Antibody variants against a plasmid maintenance system killer protein

The target is the plasmid maintenance system killer protein from Spirosomataceae: MIIEFDNDDLYNYYLGSFKGKPKFPMAVQNQFRKVVSLFQTASSFSEIKKINSLRIHPLKRDLMGYYSARINDQYRLIFELKSEENGDEVLEIIIIEDLTDYH

The starting antibody Fv, numbered sequentially along each chain, is: VH: QVQLLQGGAGLLKPSETLSLTCAVYGGLSDDFYLSWIRQPPGKGLEWIGEIEDEGNTLYNPSLESRISISVDTSKNQVFLRVRFVTAADTAVYFCSGENTYGGVYVATAIWGQGTMVTVSS VL: DIVMTQSPLSLPVTPGEPASISCRSSQSYVNMLGRQILVWYLQKPGQAPHLLIYLASNRASGVPGRFSGSGSGTDFTLKISRVEVEDVGVYYCMQVSRTEDTFGQGTKLEIK

Predicted structure:
Amino acid sequence: MIIEFDNDDLYNYYLGSFKGKPKFPMAVQNQFRKVVSLFQTASSFSEIKKINSLRIHPLKRDLMGYYSARINDQYRLIFELKSEENGDEVLEIIIIEDLTDYH
Amino acid sequence: QVQLLQGGAGLLKPSETLSLTCAVYGGLSDDFYLSWIRQPPGKGLEWIGEIEDEGNTLYNPSLESRISISVDTSKNQVFLRVRFVTAADTAVYFCSGENTYGGVYVATAIWGQGTMVTVSS
Amino acid sequence: DIVMTQSPLSLPVTPGEPASISCRSSQSYVNMLGRQILVWYLQKPGQAPHLLIYLASNRASGVPGRFSGSGSGTDFTLKISRVEVEDVGVYYCMQVSRTEDTFGQGTKLEIK
């Protein structure tokens, strides 16, 4: 799937080029890169939803329209799913929004 | 296909309790979300409140003391109760729920047909 | 309390012409992502409302491409590039906060 970042810090973490004081433990950063790479290699959103360890689910209330995926027991990846038409094809785009400590 | 079917009494006297039902054809999902919205005749929409799959409720602060929203998951039904009604509660009452479009979850995407409630003297 | 103000309240349009509806919030509410959740609905005559736009700019399934949403902060806009007769009805914006949903007062779109 196509991956876009709406968060420059997370884009830099994904590339391994983040400069400044780290906001996340290295184990979280490594798992984050693994999960995003998994999304990139998957052909559809339905494929990643079948991965039980990710516990992908829609968010509600003032986070309506966003999804959560598990990074570990403490961290969640927040993202948006968009569908765009390109001729006769439908493209699914994941927009990475936030990596958050969630209790 | 998910459809919302509404039921309940339409004519009330002041001080009575309004009770409405919203039946979810196709069943409640594991991630269900339902809202109640009302519309006084010739006026705009007003959000009443919501209930979601963990049983958490949230109410319009101006109505909170009189509102109760509940669910019976065995019957796939959501309920609205409004206590101590007055003529100001005369409105069409809608329930609204989530739907999924191409894998994208969208709350308040489907609406019931509406139930007209009249509070008379 | 957040108040959502729509402009205009009445919008007569000739078919084939563009239309623009403004929605302004009395205060900017942002969620934990720094985003505002803004929704647009159309209520056609004698019908329940139906979803047009979510997340300020995303079209719901089955909504024609002539509808587009934009905006941020306190100012949001719904545009119809070419109005069709079937587009008549009342358009509502709604802002979602942590504690409540707040509708605008509605914009009645009519054929001129």
């Amino acid at each position: 799937m196509i991956i876009e970042f709406d968060n420059d810090d997370l884009y830099n973490y994904y590339l391994g080029s983040f400069k400044g004081k780290p906001k996340f433990p290295m184990a979280v950063q490594n798992q984050f890169r693994k999960v995003v790479s998994l999304f990139q290699t998957a052909s559809s959103f339905s494929e990643i939803k079948k991965i039980n360890s990710l516990r992908i689910h829609p968010l509600k209330r003032d986070l309506m329209g966003y999804y959560s995926a598990r990074i570990n027991d403490q961290y969640r990846l927040i993202f948006e799913l968009k569908s765009e038409e390109n001729g006769d094809e439908v493209l699914e785009i994941i927009i990475i929004e936030d990596l958050t400590d969630y209790h | 296909q998910v459809q919302l079917l509404q039921g309940g009494a339409g004519l009330l006297k002041p001080s009575e309790t309004l009770s409405l039902t919203c039946a979810v054809y196709g069943g409640l999902s594991d991630d269900f979300y339902l809202s109640w919205i009302r519309q006084p005749p010739g006026k705009g929409l007003e959000w009443i409140g919501e209930i979601e799959d963990e049983g958490n409720t949230l109410y319009n602060p101006s109505l909170e003391s009189r509102i109760s929203i509940s669910v019976d998951t065995s019957k796939n039904q959501v309920f609205l109760r409004v206590r101590f009604v007055t003529a100001a509660d005369t409105a069409v009452y809608f329930c609204s729920g989530e739907n999924t479009y191409g894998g994208v979850y969208v709350a308040t995407a489907i609406w019931g047909q509406g139930t007209m409630v009249t509070v008379s003297s | 309390d957040i108040v959502m103000t729509q402009s205009p309240l009445s919008l007569p349009v000739t078919p084939g012409e563009p239309a623009s509806i403004s929605c302004r919030s009395s205060q900017s509410y942002v969620n934990m992502l720094g985003r505002q959740i803004l929704v647009w609905y159309l209520q056609k005559p004698g019908q329940a409302p139906h979803l047009l736009i979510y997340l300020a700019s995303n079209r719901a399934s089955g909504v024609p491409g002539r509808f587009s949403g934009s905006g941020s902060g306190t100012d949001f806009t719904l545009k119809i590039s070419r109005v069709e007769v079937e587009d008549v009805g009342v358009y509502y914006c709604m802002q979602v906060s942590r504690t409540e949903d707040t509708f605008g007062q509605g914009t009645k779109l009519e054929i001129k």

All structures and binding effects here are model predictions, not experimental findings.

1. Problem: Relative to the starting baseline, would heavy Phe32→Met, light Tyr29→Arg and light Leu33→Gln be expected to raise or lower binding? Solution: Lower it, most likely. Light Gln33 gains hydrogen bonds to target Asp6, Tyr66 and Glu97, but gives up leucine's contacts with Leu63, Ile78 and Asp98. Light Arg29 loses the hydrogen bond to target Asp62, heavy Met32 makes no lasting contact, and the pose shifts. The baseline stays.

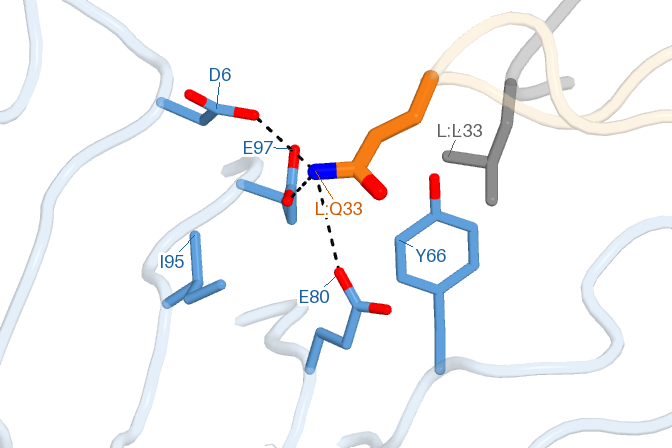
Light Leu33→Gln near target Asp6, Tyr66 and Glu97, with the old binder laid onto the new pose, the old side chain gray, the new one orange and target residues blue. The close-ups each come from a single predicted structure, whose polar contacts are dashed; some don't hold up in repeat predictions, and the text doesn't count them.

2. Problem: Would you expect light Asn31→Asp and light Arg98→Lys to loosen the binder's hold? Solution: Yes, the predicted hold is far looser, and no reliable pose emerges. In the baseline, light Asn31 hydrogen-bonds to the backbone of target Asp62 and lies against Leu63, while light Arg98 only grazes the target. A negative charge beside Asp62 is a plausible cause, though untested alone. Both are dropped.

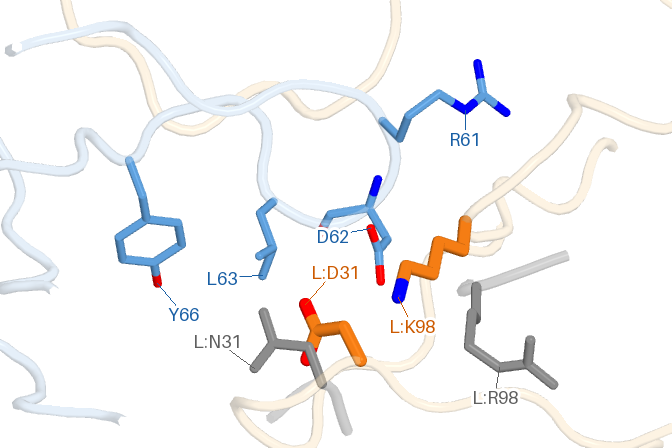
Light Asn31→Asp and Arg98→Lys with target Arg61, Asp62 and Leu63.

3. Problem: Is light Arg35→Asn expected to increase affinity? Solution: No; a decrease is expected. This CDR-L1 arginine forms salt bridges with target Asp6 and Glu97 and rests against Tyr66. Asparagine merely brushes target Met64, and the pose shifts. This acidic patch appears to favor a long, positive side chain, and arginine stays.

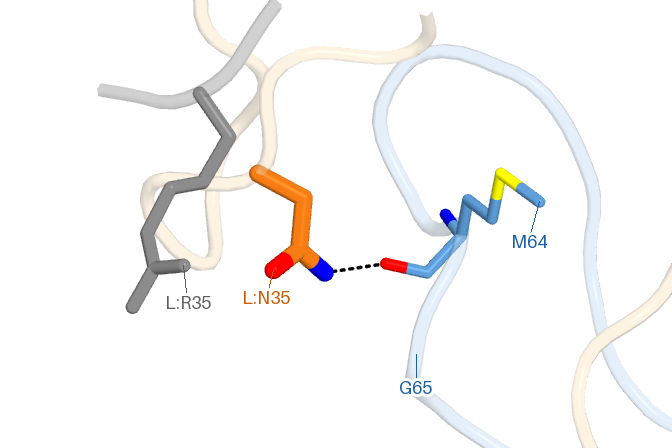
Light Arg35→Asn near target Met64 and Gly65, with the old binder laid onto the new pose.

4. Problem: Does the heavy Ala107→Asn variant bind more tightly or more loosely than the baseline? Solution: Far more tightly, by prediction. Asparagine keeps this CDR-H3 position's contact with target Met64 and adds a hydrogen bond to the backbone of Arg61, which alanine's methyl group cannot make. That bond may explain the gain, although other contacts also change: light Arg35 picks up target Glu80 while light Asn58 lets it go. This becomes the baseline.

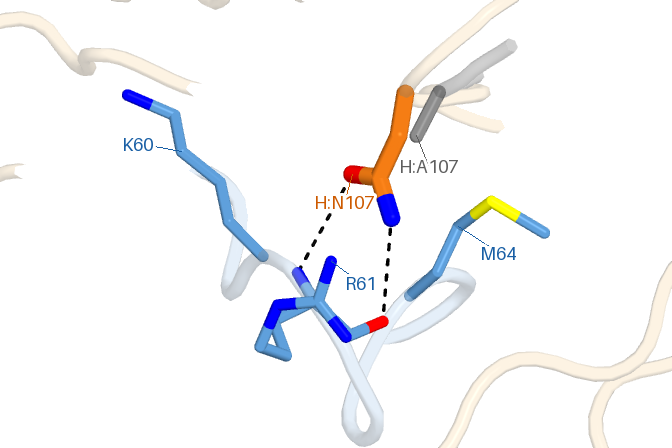
Heavy Ala107→Asn with target Lys60, Arg61 and Met64.

5. Problem: Would heavy Tyr105→Pro, light Met32→Arg and light Leu38→Val be expected to raise or lower binding? Solution: Lower it, most likely. Heavy position 105 trades target Pro58 and Lys60 for Gly65 and Tyr67. Light Arg32 stays against target Leu63 and adds a salt bridge to Asp98, while light position 38 has no lasting contact either way. Heavy Asn107 loses its bond to target Arg61, which may outweigh the additions. None is kept.

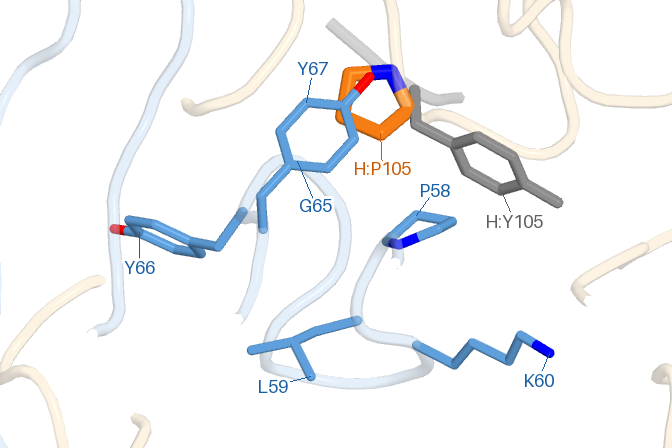
Heavy Tyr105→Pro with target Pro58, Lys60, Gly65 and Tyr67.

6. Problem: Would you expect heavy Asp53→Tyr, light Met32→Leu and light Ser97→Glu to loosen the hold? Solution: Yes, it loosens greatly in the model. Heavy Tyr53, being uncharged, loses the salt bridge to target Lys60, and light Leu32 hardly reaches Leu63. Light Glu97 preserves the backbone hydrogen bond to target Arg61. The lost charge pair is one suspect among changes made together, and the baseline stands.

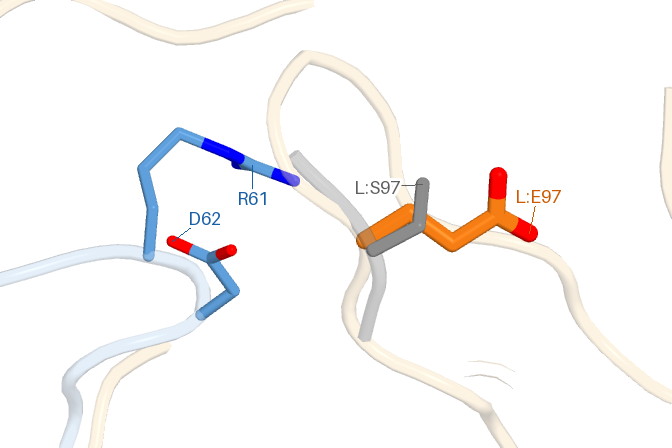
Light Ser97→Glu with target Arg61 and Asp62.

7. Problem: Are light Leu33→Tyr and light Leu55→Val expected to increase affinity? Solution: Yes, an increase is expected. Light Tyr33 keeps leucine's contacts with target Leu63, Tyr66 and Asp98, extends to Ile78 and Glu97, and hydrogen-bonds to Asp98. A ring with a polar tip seems suited to this hydrophobic patch with its acidic rim. Light Val55 draws back from target Met64, so tyrosine is the likelier contributor, though it is not isolated. Both enter the baseline.

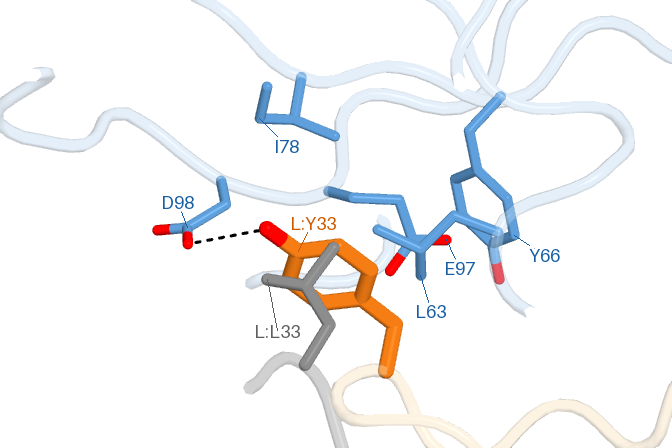
Light Leu33→Tyr with target Leu63, Tyr66, Ile78, Glu97 and Asp98.

8. Problem: Does the variant with heavy Asp53→Leu, light Asn31→Val and light Arg59→Tyr bind more tightly or more loosely? Solution: Far more loosely, the model predicts, and it finds no dependable pose. The original side chains all make polar contacts: heavy Asp53 with target Lys60, light Asn31 with the Asp62 backbone, and light Arg59 with Glu85. The replacements cannot form those salt bridges, and valine's side chain cannot hydrogen-bond. All are discarded.

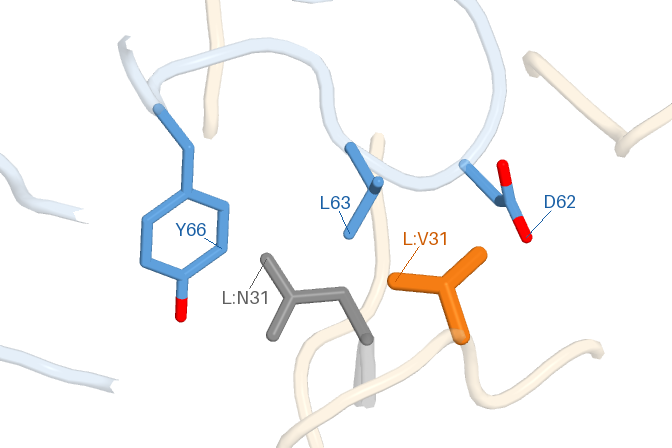
Light Asn31→Val with target Asp62, Leu63 and Tyr66.

9. Problem: Would light Ile37→Thr, light Val55→Leu and light Asn58→Tyr be expected to raise or lower binding? Solution: Raise it, most likely. Where light Asn58 only skims target Ser83, the longer tyrosine hydrogen-bonds to Glu80 and lies along Glu80 and Lys82. The restored light Leu55 covers target Gly65 and Tyr66, and light Thr37 keeps Asp62 but releases Met64. The pose also shifts, bringing heavy Tyr105 against target Phe45 and Leu81. The credit cannot be divided, and all three join the baseline.

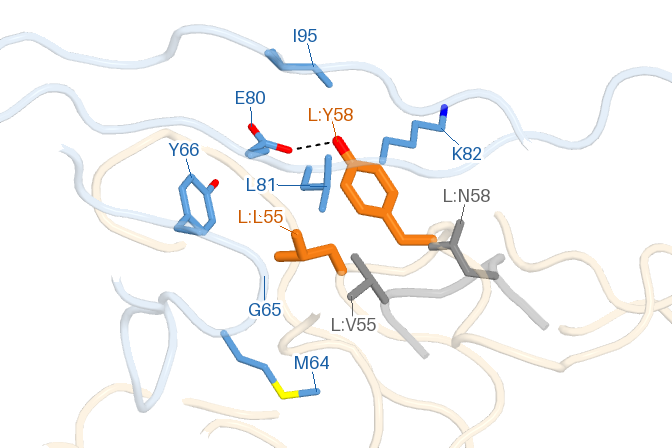
Light Asn58→Tyr and Val55→Leu with target Gly65, Tyr66, Glu80 and Lys82.

10. Problem: Would you expect heavy Tyr33→Val, heavy Asp53→Glu and light Val96→Leu to loosen the hold? Solution: No, the predicted hold is about the same. Heavy Glu53 preserves the salt bridge to target Lys60, suggesting that charge matters more here than length. Heavy Val33 still touches that lysine but loses the hydrogen bond to Arg61. Light Leu96 stays on target Arg61 and exchanges Asp62 for Met64. The baseline is retained.

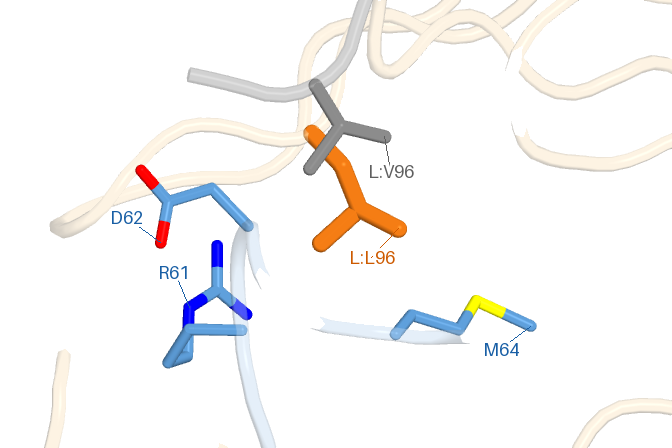
Light Val96→Leu with target Arg61, Asp62 and Met64.

11. Problem: Are light Tyr33→Asp, light Tyr58→Gln and light Arg59→Lys expected to increase affinity? Solution: No; a large decrease is expected. Light Asp33 holds only target Tyr66, giving up Leu63, Ile78, Glu97 and Asp98, and its charge probably suits those acidic neighbors poorly. Light Gln58 loses target Glu80 and Lys82, light Lys59 loses a faint touch on Glu85, and the pose shifts. The baseline keeps both rings and its arginine.

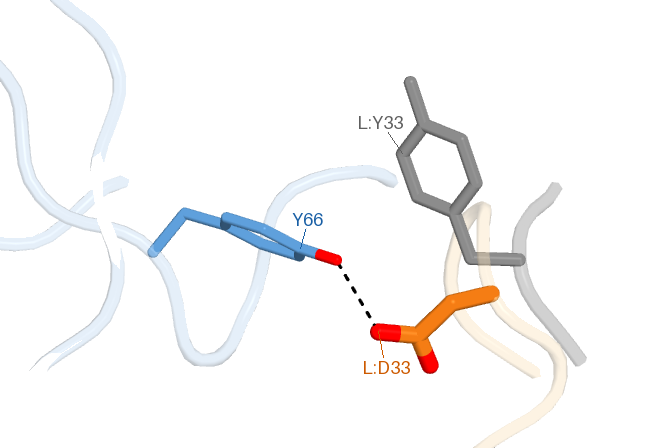
Light Tyr33→Asp beside target Tyr66, with the old binder laid onto the new pose.

12. Problem: Does the heavy Val106→Thr variant bind more tightly or more loosely? Solution: Neither; it is predicted to bind about as well. Valine sits against target Pro58 and Tyr67, with a backbone hydrogen bond to Tyr67, whereas the similarly shaped but more polar threonine only brushes Tyr67. The contacts do not explain why this costs so little. Valine stays.

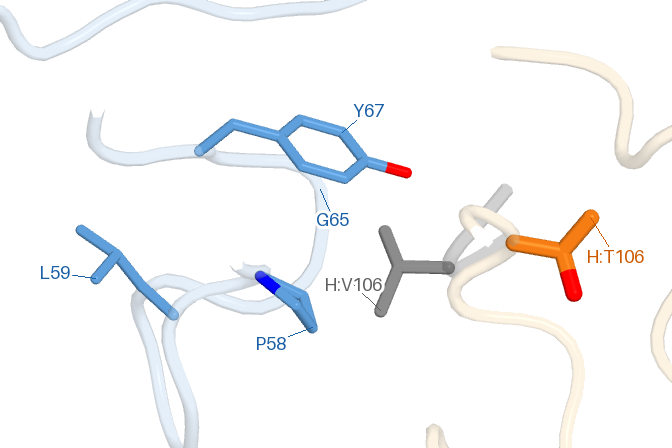
Heavy Val106→Thr with target Pro58 and Tyr67.

13. Problem: Would heavy Glu52→Thr, light Tyr58→Lys and light Arg98→Pro be expected to raise or lower binding? Solution: Lower it, most likely. Light Lys58 makes a salt bridge to target Glu80 but lacks the ring's broad contact with Glu80 and Lys82. Heavy position 52 and light position 98 have only marginal contacts to begin with, so the missing ring is a reasonable suspect. Light Asn31 also loses a hydrogen bond to target Tyr66. The variant is set aside.

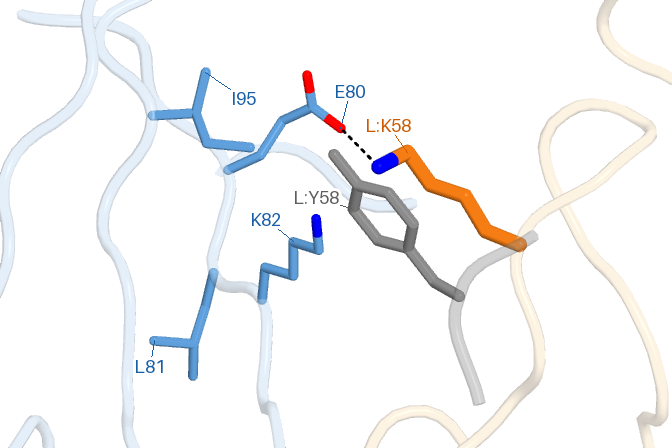
Light Tyr58→Lys with target Glu80, Leu81 and Lys82.

14. Problem: Would you expect heavy Leu58→Ala to loosen the hold? Solution: No, the modelled hold is essentially unchanged. This CDR-H2 leucine leans on target Arg61, and alanine makes no lasting contact. Other binder residues also surround that arginine, which may make this contact dispensable. The baseline keeps leucine.

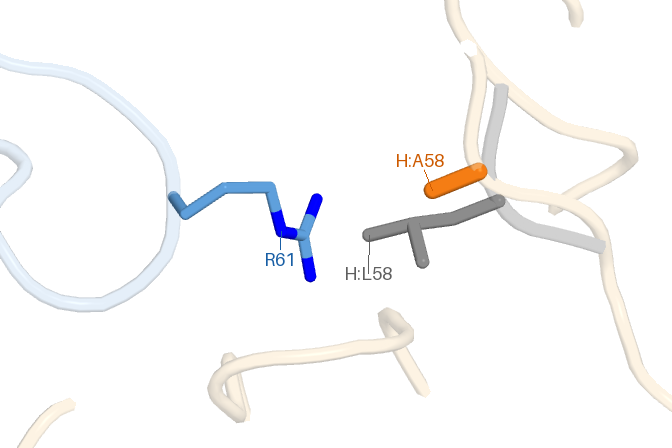
Heavy Leu58→Ala beside target Arg61.

15. Problem: Are heavy Phe32→Tyr, light Thr37→Arg and light Leu55→Arg expected to increase affinity? Solution: No; a large decrease is expected. Heavy position 32 loses its backbone hydrogen bond to target Lys60. Light Arg37 touches target Met64 instead of Asp62, and light Arg55 abandons Gly65 and Tyr66 for a salt bridge with Glu80. Heavy Tyr105 also lets go of target Phe45 and Glu92. The long, charged side chains may disturb the fit, and nothing is carried forward.

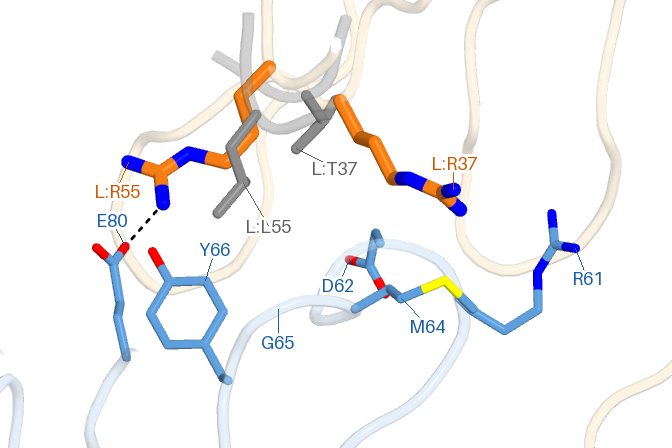
Light Leu55→Arg and Thr37→Arg with target Asp62, Met64, Gly65, Tyr66 and Glu80.

16. Problem: Does the variant with heavy Asp31→Asn and heavy Phe32→Gln bind more tightly or more loosely? Solution: Far more loosely, by prediction. Both original CDR-H1 residues make backbone hydrogen bonds to target Lys60. Heavy Asn31 touches target His57 instead, and heavy Gln32 has no lasting partner. Since backbone bonds are lost, the original side chains may help position the loop. They remain in the baseline.

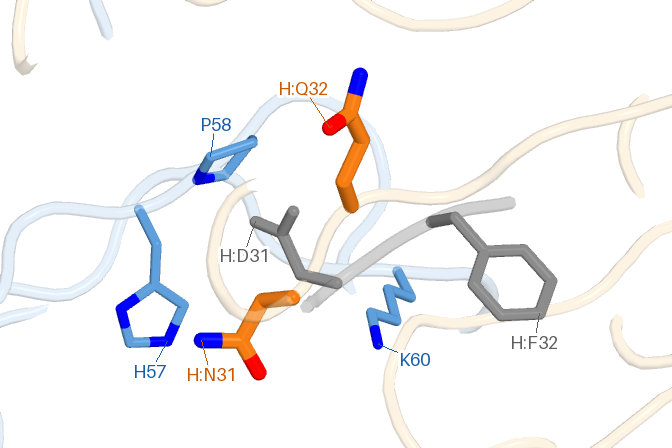
Heavy Asp31→Asn and Phe32→Gln with target His57, Pro58 and Lys60.

17. Problem: Would heavy Asp31→Asn and heavy Phe32→Asp be expected to raise or lower binding? Solution: Lower it greatly, most likely. Heavy Asn31 again turns to target His57, and heavy Asp32 finds no stable partner. Both backbone bonds to target Lys60 disappear, as does its salt bridge with heavy Asp53. Moving the acid one position along does not appear to replace the original arrangement, so the baseline stands.

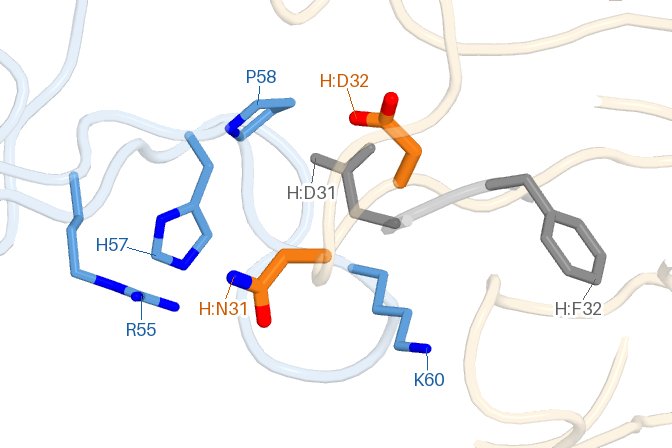
Heavy Asp31→Asn and Phe32→Asp with target Arg55, His57, Pro58 and Lys60.

18. Problem: Would you expect light Asp101→Ser to loosen the hold? Solution: No, the predicted hold is about the same. In CDR-L3, a salt bridge to target Arg61 becomes a hydrogen bond, which seems sufficient, even though heavy Tyr105 loses target Leu81 and Glu92. Aspartate is retained.

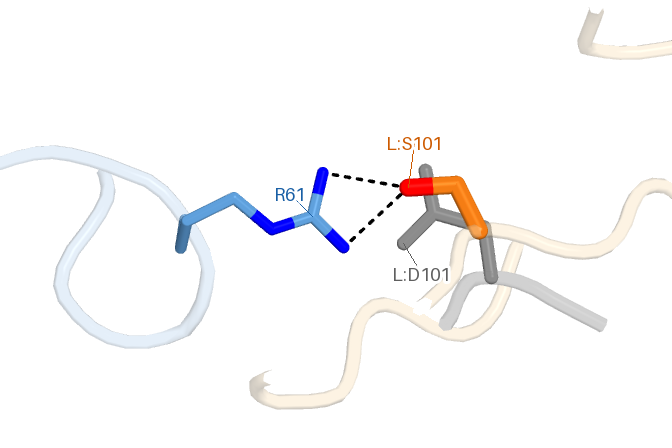
Light Asp101→Ser beside target Arg61.

The best design overall is variant 9, which differs from the start by heavy Ala107→Asn and light Leu33→Tyr, Ile37→Thr and Asn58→Tyr. It is predicted to bind far better than the start, with a confidently modelled interface. Its sequence is: VH: QVQLLQGGAGLLKPSETLSLTCAVYGGLSDDFYLSWIRQPPGKGLEWIGEIEDEGNTLYNPSLESRISISVDTSKNQVFLRVRFVTAADTAVYFCSGENTYGGVYVNTAIWGQGTMVTVSS VL: DIVMTQSPLSLPVTPGEPASISCRSSQSYVNMYGRQTLVWYLQKPGQAPHLLIYLASYRASGVPGRFSGSGSGTDFTLKISRVEVEDVGVYYCMQVSRTEDTFGQGTKLEIK

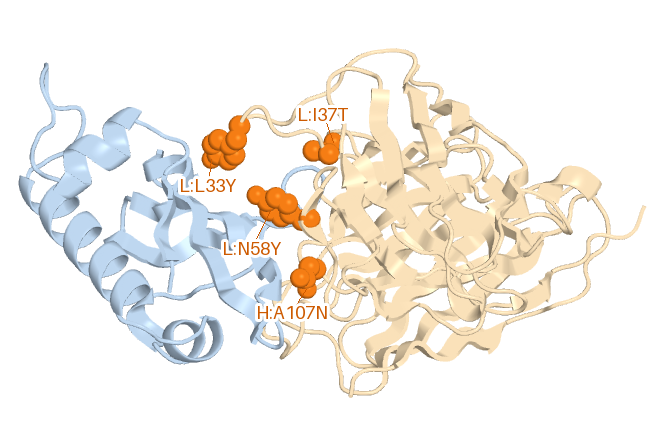
The whole final complex, with the target pale blue, the binder pale orange and the side chains that differ from the start as orange spheres.

What does this target want? The predictions favor a binder that surrounds its loop from Lys60 to Gly65. Target Lys60 is best met by an acid at heavy 53 and the backbone of heavy Asp31 and Phe32. Target Arg61 pairs with heavy Glu50 and light Asp101, while Asp62 takes hydrogen bonds from light Tyr29 and Asn31. Asparagine at heavy 107 gives the clearest predicted gain from a single substitution, although its bond to Arg61 is not among the final design's steady contacts.

Beyond that loop, the predictions favor tyrosines at light 33 and 58, where a ring can cover the surface and a hydroxyl can reach target Asp98 or Glu80. They also favor arginine at light 35 near the target's acids, with light Leu55 over target Gly65 and Tyr66 and heavy Tyr105 against Phe45 and Leu81. Heavy 58, heavy 106 and light 101 each tolerate the one substitution tried.

The predictions argue against shortening light Arg35, removing the charge at heavy 53, replacing light Asn31 or heavy Phe32, and trading broad contact for an isolated salt bridge. Only the first of these is tested alone, so the rest remain inferences from combined substitutions.